Our starting design is a nanobody of 124 residues, modelled against a bacterial DNA polymerase beta domain protein region. Its structures and binding outcomes are all predictions, with no measured affinity behind them. Residues are numbered sequentially along each chain, not by an antibody scheme.

Here is the target: MTPSIESDPILRAFLERIASVRPLIKRIVLFGSRARGTHRSDSDYDVLLVVSRKDDALLDVLYDAVMDVLLEHGRLVSLKVFPEREFSRLQSLRSPFMEHVNREGVLIG

And here is the starting nanobody: QVQLQESGGGLVQPGGSLRLSCAASGRVSPNLLLGWFRQAPGKGREFVASIMTGNGSTDYTDSVKGRFTISRDNAKNTMYLQMNNLKPEDTATYYCARLVLLSSNLLDFEVRHWGQGTQVTVSS

The two are predicted to dock like this:
């Protein structure tokens, strides 16, 4: 993880707010313009989460964190949440979205 | 999870006013994106207005701008839709909903929870 991503206050705030559900999360991947370094200052943070199971309690914690970070920092963490089995299947389809994630993604947790 | 209950619907004449309420209970976080949608007979549900409860930011569909006002009372976990200068085309079942944003485009949202709906009828 690059120093600028590691010290990013938006990502730090988000990771802190999801700490209670971290055991349920297999991977946290930053992608998109912020992973490429081509972002504007007001760009979203595109974050992919690979989770053991996609249940409502987990999703509520994740989206509460998104809304809290938006309120405190004025930036949106835009989530893509996949169960591990579904993530593996989507990788095999090689969609343009998954190709971007594979090429540019930065593991942040 | 959050639970939503609408109230305040009824029958009014054109030009009249109604105030809808949406009470939130259960798991109520400090910042919710709450919205009003409406469904006329034989039509799909359409977005009417939204409010971000943490900072009071609002958005409206064009056909209600200047006539409808969304507001919140965070102490009561309730949002309101003040509907003025009502027209027959405003006749619909009105639903409150909890939304989550999918991107910085405020129209790019997903509905997480729906209320049960309240009927508004504008007829002479």
């Amino acid at each position: 993880m690059t120093p600028s991503i590691e010290s990013d206050p938006i990502l730090r705030a988000f990771l802190e707010r999801i700490a209670s559900v971290r055991p349920l999360i297999k991977r946290i991947v930053l992608f998109g313009s912020r992973a490429r370094g081509t972002h504007r200052s007001d760009s979203d943070y595109d974050v992919l989460l690979v989770v053991s199971r996609k249940d409502d309690a987990l999703l509520d914690v994740l989206y509460d964190a998104v809304m809290d970070v938006l309120l405190e920092h004025g930036r949106l963490v835009s989530l893509k949440v996949f169960p591990e089995r579904e993530f593996s299947r989507l990788q095999s389809l090689r969609s343009p979205f998954m190709e971007h994630v594979n090429r540019e993604g930065v593991l942040i947790g | 999870q959050v639970q939503l209950q609408e109230s305040g619907g009824g029958l009014v004449q054109p030009g009249g006013s109604l105030r809808l309420s949406c009470a939130a209970s259960g798991r109520v976080s400090p910042n919710l994106l709450l919205g009003w949608f409406r469904q006329a007979p034989g039509k799909g549900r359409e977005f009417v207005a939204s409010i971000m409860t943490g900072n009071g930011s609002t958005d409206y569909t064009d056909s209600v701008k200047g006539r409808f006002t969304i507001s919140r009372d965070n102490a009561k976990n309730t949002m309101y839709l003040q509907m003025n200068n009502l027209k027959p085309e405003d006749t619909a079942t009105y639903y409150c909903a909890r939304l989550v944003l999918l991107s910085s485009n405020l129209l790019d949202f997903e509905v997480r929870h729906w209320g049960q709906g309240t009927q508004v009828t504008v007829s002479s």

The nanobody sits against a helical stretch of the target that mixes acidic and hydrophobic side chains. Its R27, in CDR1, and R98, in CDR3, form salt bridges with the target's D64. Its R112, also in CDR3, pairs with D56 and D60 and rests against L59.

Further along, the binder's V100 meets the target's Y63. N31, in CDR1, lies against the target's M67 and L71 and hydrogen-bonds to the backbone of M67, while M52, in CDR2, covers M67 and L70. CDR3 also reaches beyond the helix: the backbone of L102 hydrogen-bonds to the target's strand residue S78, and S104 to its loop residue D44.

Each step mutates the running best, and mutations are always in the binder.

We begin in CDR1. For L33E, predicted binding to the target is much lower. The leucine only grazes the target's M67, yet with glutamate the model cannot place the nanobody reliably. A likely reason is that a negative charge is costly beside a hydrophobic patch on an acidic surface. We keep the starting design.

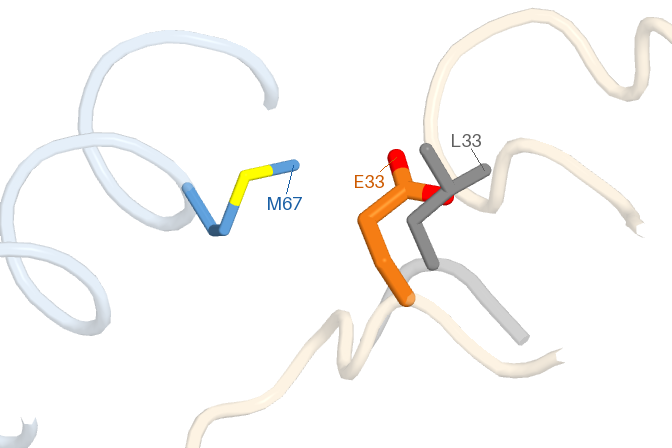
L33E beside the target's M67, with the old side chain in gray, the new one in orange and target residues in blue. Each close-up shows one of several predicted models, with close polar atoms joined by dashes; only those that persist from model to model count as bonds in the text.

Next is the variant with R27K in CDR1 and S104F in CDR3, and the prediction is a large loss in affinity. No dependable binding mode emerges. Lysine keeps the charge that R27 offers the target's D64 but has less reach, while phenylalanine lacks the hydroxyl that S104 offers D44. Either could matter, and we drop both.

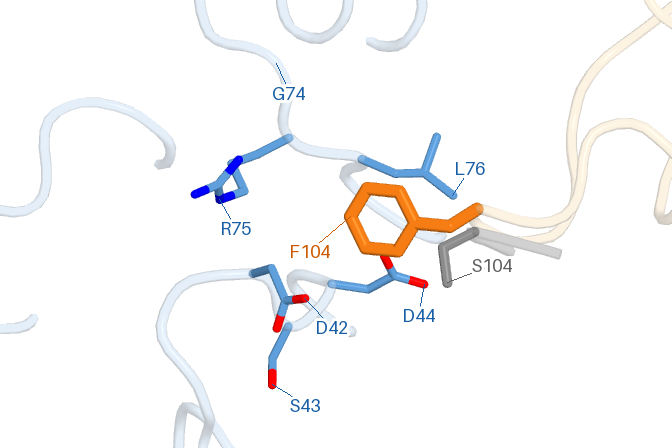
S104F, with the variant laid onto the earlier design's pose, near the target's D44, R75 and L76.

Carrying G54A and N55R in CDR2, the nanobody is predicted to be a weaker binder than the running best. Both original residues just brush the target's L71, and the variant's placement is uncertain. Alanine restricts the backbone more than glycine, and arginine brings bulk and charge toward a leucine, but we cannot separate those effects. Neither is kept.

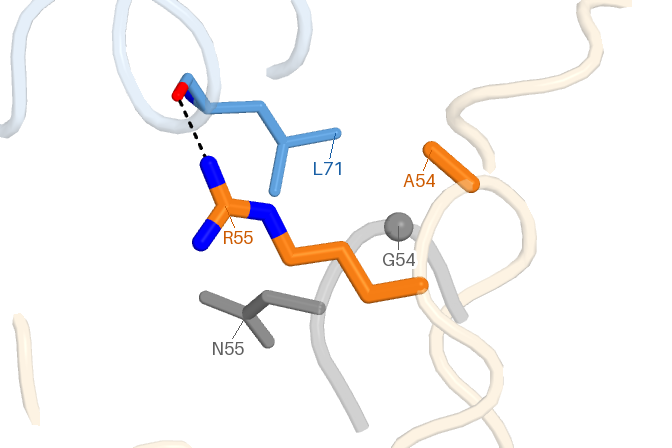
G54A and N55R near the target's L71.

We try S104H, and the computed verdict is detrimental. Histidine still hydrogen-bonds to the target's D44 and adds packing against R75 and L76. Elsewhere, though, the binder's N31 lets go of the target's M67 and bonds to D68, and its M52 loses L70. Perhaps fitting the ring shifts the nanobody away from the hydrophobic patch. Serine stays.

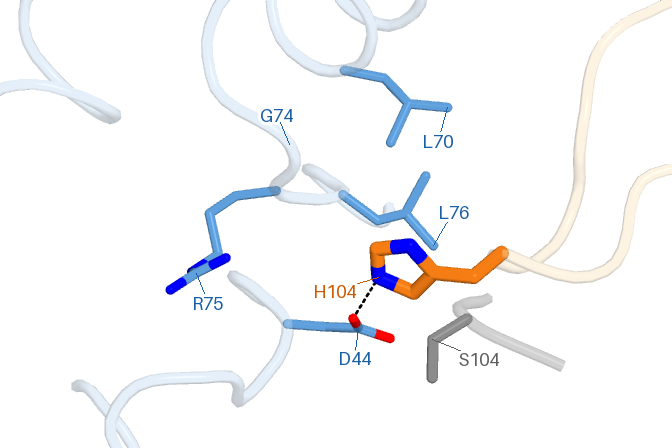
S104H among the target's D44, R75 and L76.

The predicted consequence of M52I, in CDR2, is strengthened binding. Methionine lies against the target's M67 and L70, whereas isoleucine covers M67 and L71. In CDR1, S29 gains a hydrogen bond to the target's D64, and N31 trades its bond to the M67 backbone for one to D68. That trade also appears with S104H, so it is unlikely to explain the gain alone. The stiffer, branched side chain may simply seat better on the helix. This becomes the running best.

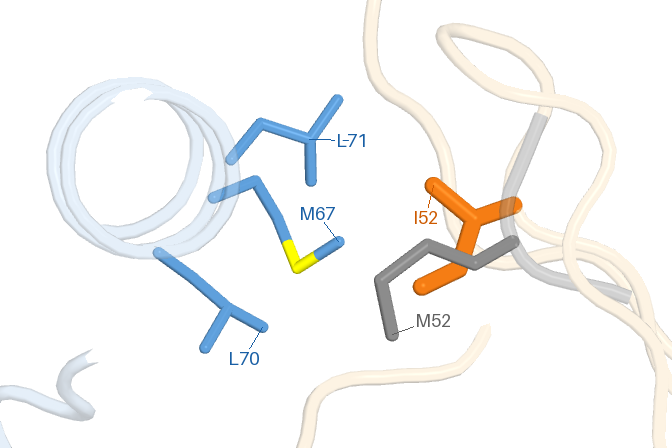
M52I with the target's M67, L70 and L71.

For N31H, back in CDR1, modelled binding is lower. Asparagine hydrogen-bonds to the target's D68 and touches L71, and histidine touches both without making the bond. The binder's S29 also loses its bond to D64, and L101 its contact with L76. A new bond from the binder's H113 to the target's D60 apparently does not compensate. The compact amide seems to fit better than the ring, and we keep it.

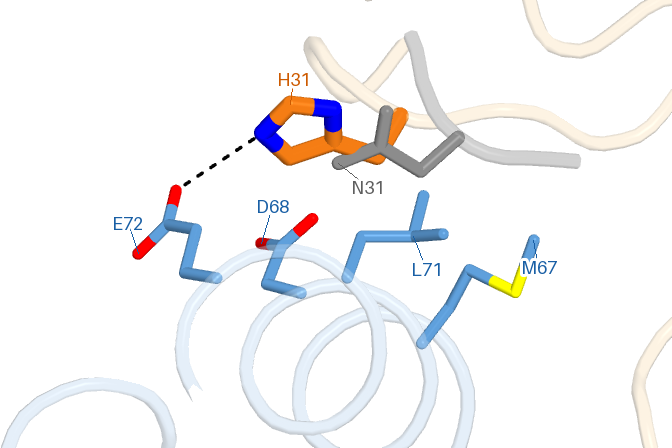
N31H near the target's M67, D68 and L71.

The variant with N55D in CDR2 and S103T in CDR3 shows a predicted gain in affinity. Position 55 rests against the target's L71 before and after, and position 103 remains at the fringe of D44 and L76. The contacts don't explain the gain, and we cannot credit either mutation individually. Both go into the running best.

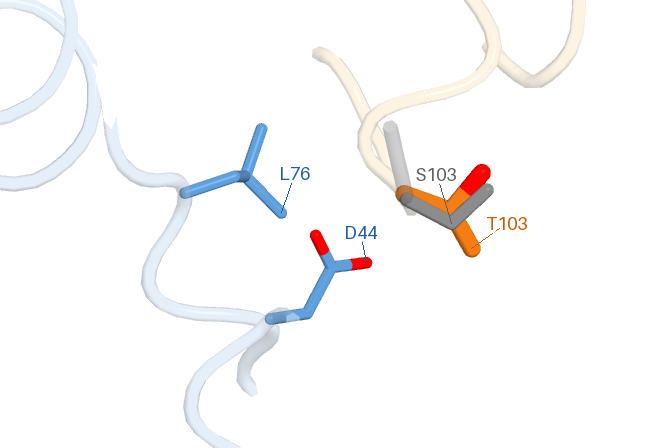
S103T beside the target's D44 and L76.

Carrying L101V in CDR3, the design is expected to bind much more weakly than the running best. Leucine spans the target's M67, on the helix, and L76, on the strand, while the shorter valine reaches only M67. The binder's L102 also loses its backbone bond to S78, and its D55 comes away from L71, although R27, S29 and H113 pick up contacts along the helix. I read this as leucine's length holding CDR3 against the strand. Leucine stays.

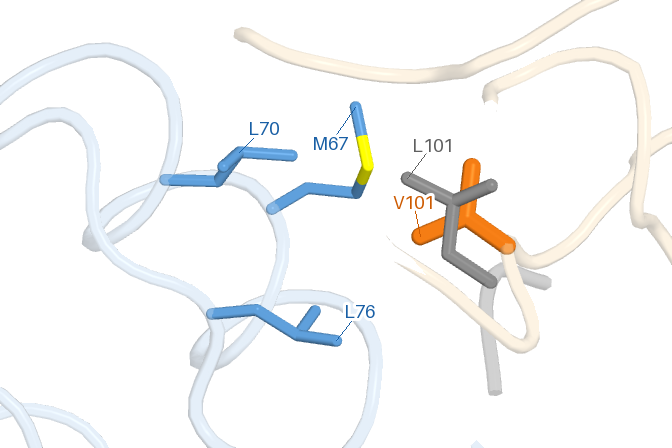
L101V with the target's M67, L70 and L76.

Now we pair S29Y in CDR1 with G54V in CDR2, and the predicted verdict is strongly detrimental. The model finds no convincing fit. Tyrosine replaces a small hydrogen-bond partner for the target's D64 with a large ring, and valine adds a branched side chain next to L71. Crowding at either site is plausible, and we discard the pair.

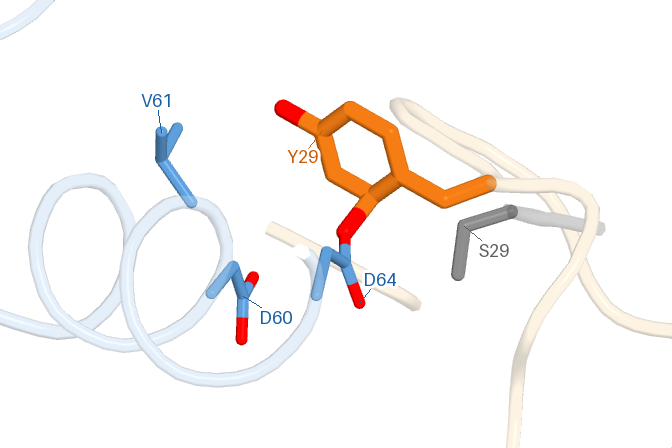
S29Y near the target's D60, V61 and D64.

The computed consequence of G54P is greatly weakened binding. Glycine has only a glancing contact with the target's L71, but with proline the whole placement becomes unreliable. Here the position changes alone. Together with the alanine and valine variants, this suggests that CDR2 needs glycine's backbone freedom or its small size. We keep glycine.

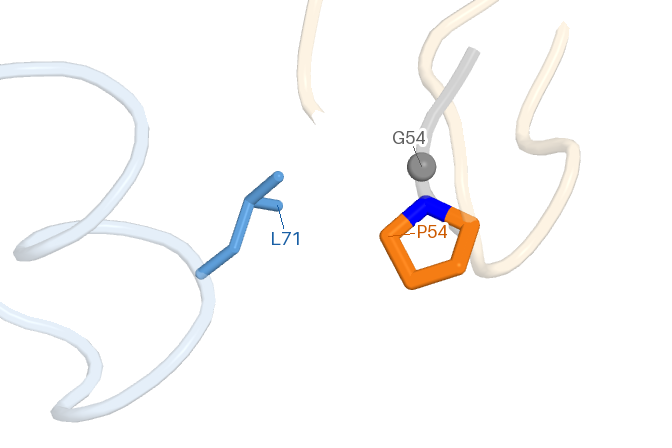
G54P beside the target's L71.

For H113K, in CDR3, predicted binding is about steady. Histidine sits at the edge of the target's D60, and lysine makes no lasting contact. A positive charge near an aspartate does not guarantee a salt bridge. The running best is unchanged.

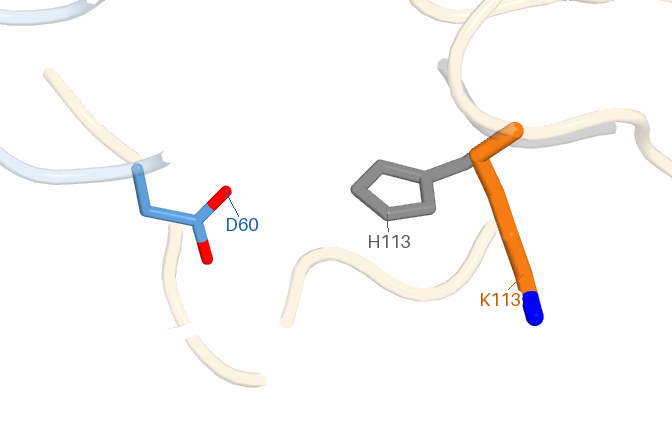
H113K near the target's D60.

Variant L106R, also in CDR3, gives a computed gain in affinity. Neither leucine nor arginine holds a steady contact with the target, so the interface offers no direct explanation. Longer-range attraction to the acidic surface, or an effect on the loop's shape, is possible but speculative. We carry L106R forward.

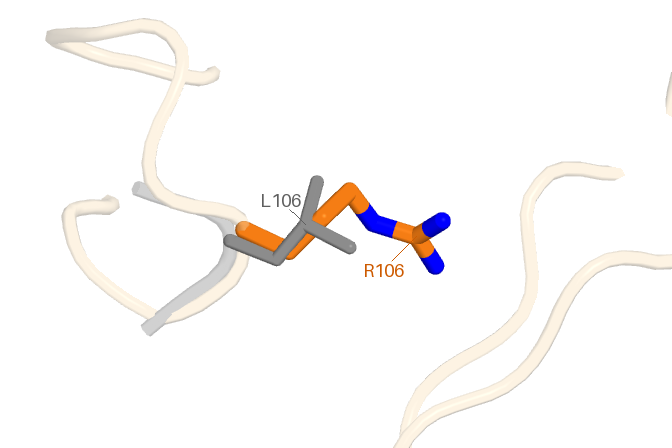
L106R, with no target residue close enough to be drawn.

Carrying L102F in CDR3, the nanobody is predicted to bind less well than the running best. The backbone bond to the target's S78 survives, the ring adds packing against Y63, and the binder's R112 gains a bond to the backbone of D56. Those additions don't account for a loss, though the ring may fit with some strain. We stay with leucine.

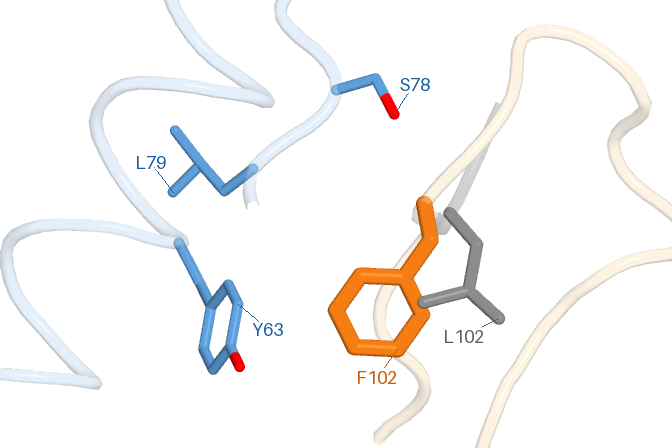
L102F with the target's Y63, S78 and L79.

We test I52S in CDR2, and the modelled verdict is severely detrimental. Isoleucine covers the target's M67 and L71, and with serine no trustworthy complex forms in the model. Methionine and isoleucine both offer a sizeable nonpolar surface, which a small, polar serine cannot supply. That probably explains the loss, and isoleucine stays.

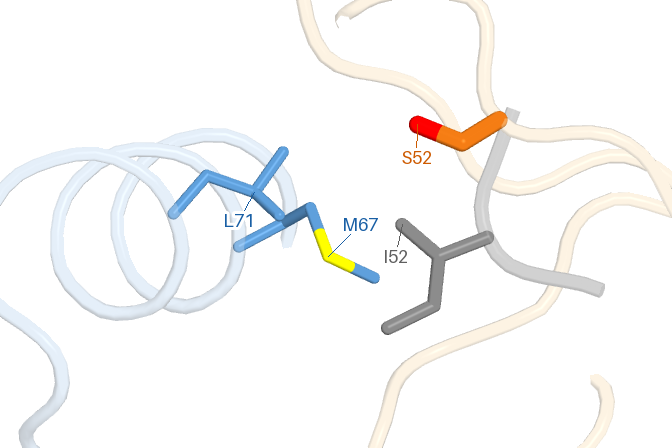
I52S beside the target's M67 and L71.

The expected consequence of N31L, in CDR1, is sharply weakened binding. Asparagine lies against the target's M67 and L71 while hydrogen-bonding to D68, and the leucine variant has no settled placement. Leucine is similar in size but cannot make that bond. As with histidine, the result suggests that packing alone is not enough here. We keep asparagine.

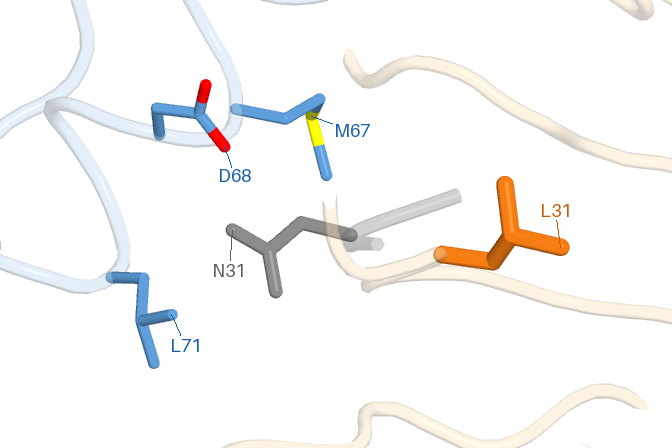
N31L among the target's M67, D68 and L71.

For R27S with N31F, both in CDR1, predicted binding is far lower. Serine cannot reproduce arginine's salt bridge to the target's D64 and is short for reaching D60, while phenylalanine cannot hydrogen-bond to D68. The binding mode becomes uncertain. Since other replacements at 31 already do badly, this says little about R27 itself. Neither mutation is kept.

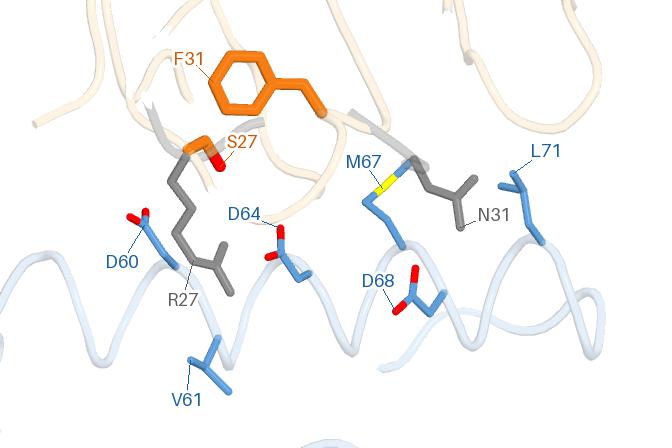
R27S and N31F, with the variant laid onto the earlier design's pose, near the target's D60, D64, D68 and L71.

The variant with N31A and L33I, again in CDR1, shows a large predicted loss in affinity. Alanine removes the amide that bonds to the target's D68, isoleucine changes the shape of a residue skimming M67, and the model again cannot position the binder with confidence. Losing the amide would fit the other results at 31, but L33I may contribute. We drop both.

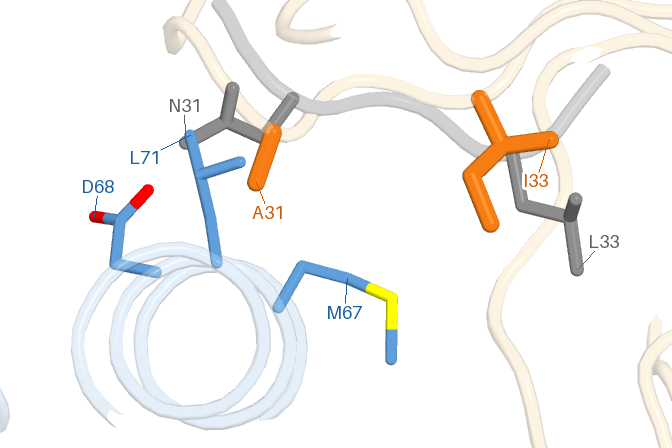
N31A and L33I near the target's M67, D68 and L71.

The best design overall therefore carries M52I, N55D, S103T and L106R. It is predicted to bind far better than the start, with a confidently modelled interface.

Here is its sequence: QVQLQESGGGLVQPGGSLRLSCAASGRVSPNLLLGWFRQAPGKGREFVASIITGDGSTDYTDSVKGRFTISRDNAKNTMYLQMNNLKPEDTATYYCARLVLLTSNRLDFEVRHWGQGTQVTVSS

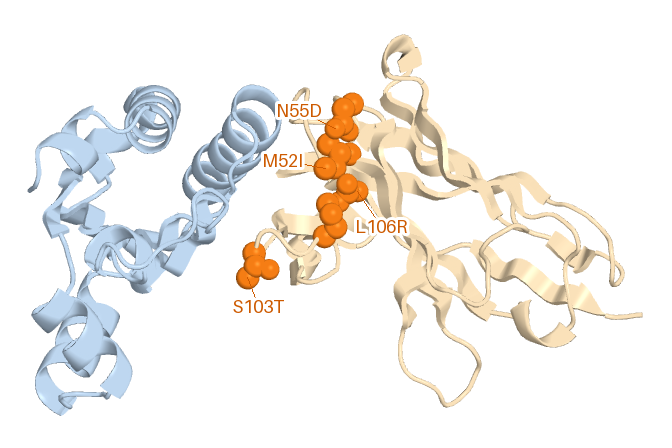
The whole final complex, with the target in pale blue, the binder in pale orange and the side chains that differ from the start as orange spheres.

So what does this target want from a binder? The predictions favor closely fitting aliphatic side chains on its hydrophobic patch: isoleucine at the binder's position 52 over the target's M67 and L71, and leucine at 101, long enough to join M67 to L76. At the patch's edge they favor asparagine at 31, which both packs and hydrogen-bonds to the target's D68.

The target's acidic D56, D60 and D64 are met by the binder's R27, R98 and R112, with S29 adding a hydrogen bond and V100 covering the neighboring Y63, although none of these five is tested alone. CDR3 also holds the target's S78 through the backbone of L102, and D44 through S104. The models favor arginine at 106 and the D55 and T103 pair too, for reasons the contacts leave open.

The predictions argue against shortening the hydrophobic side chains at 52 and 101, replacing N31, putting glutamate at 33 or restricting the glycine at 54. They also disfavor the rings tried at 102 and 104, even where those add contacts.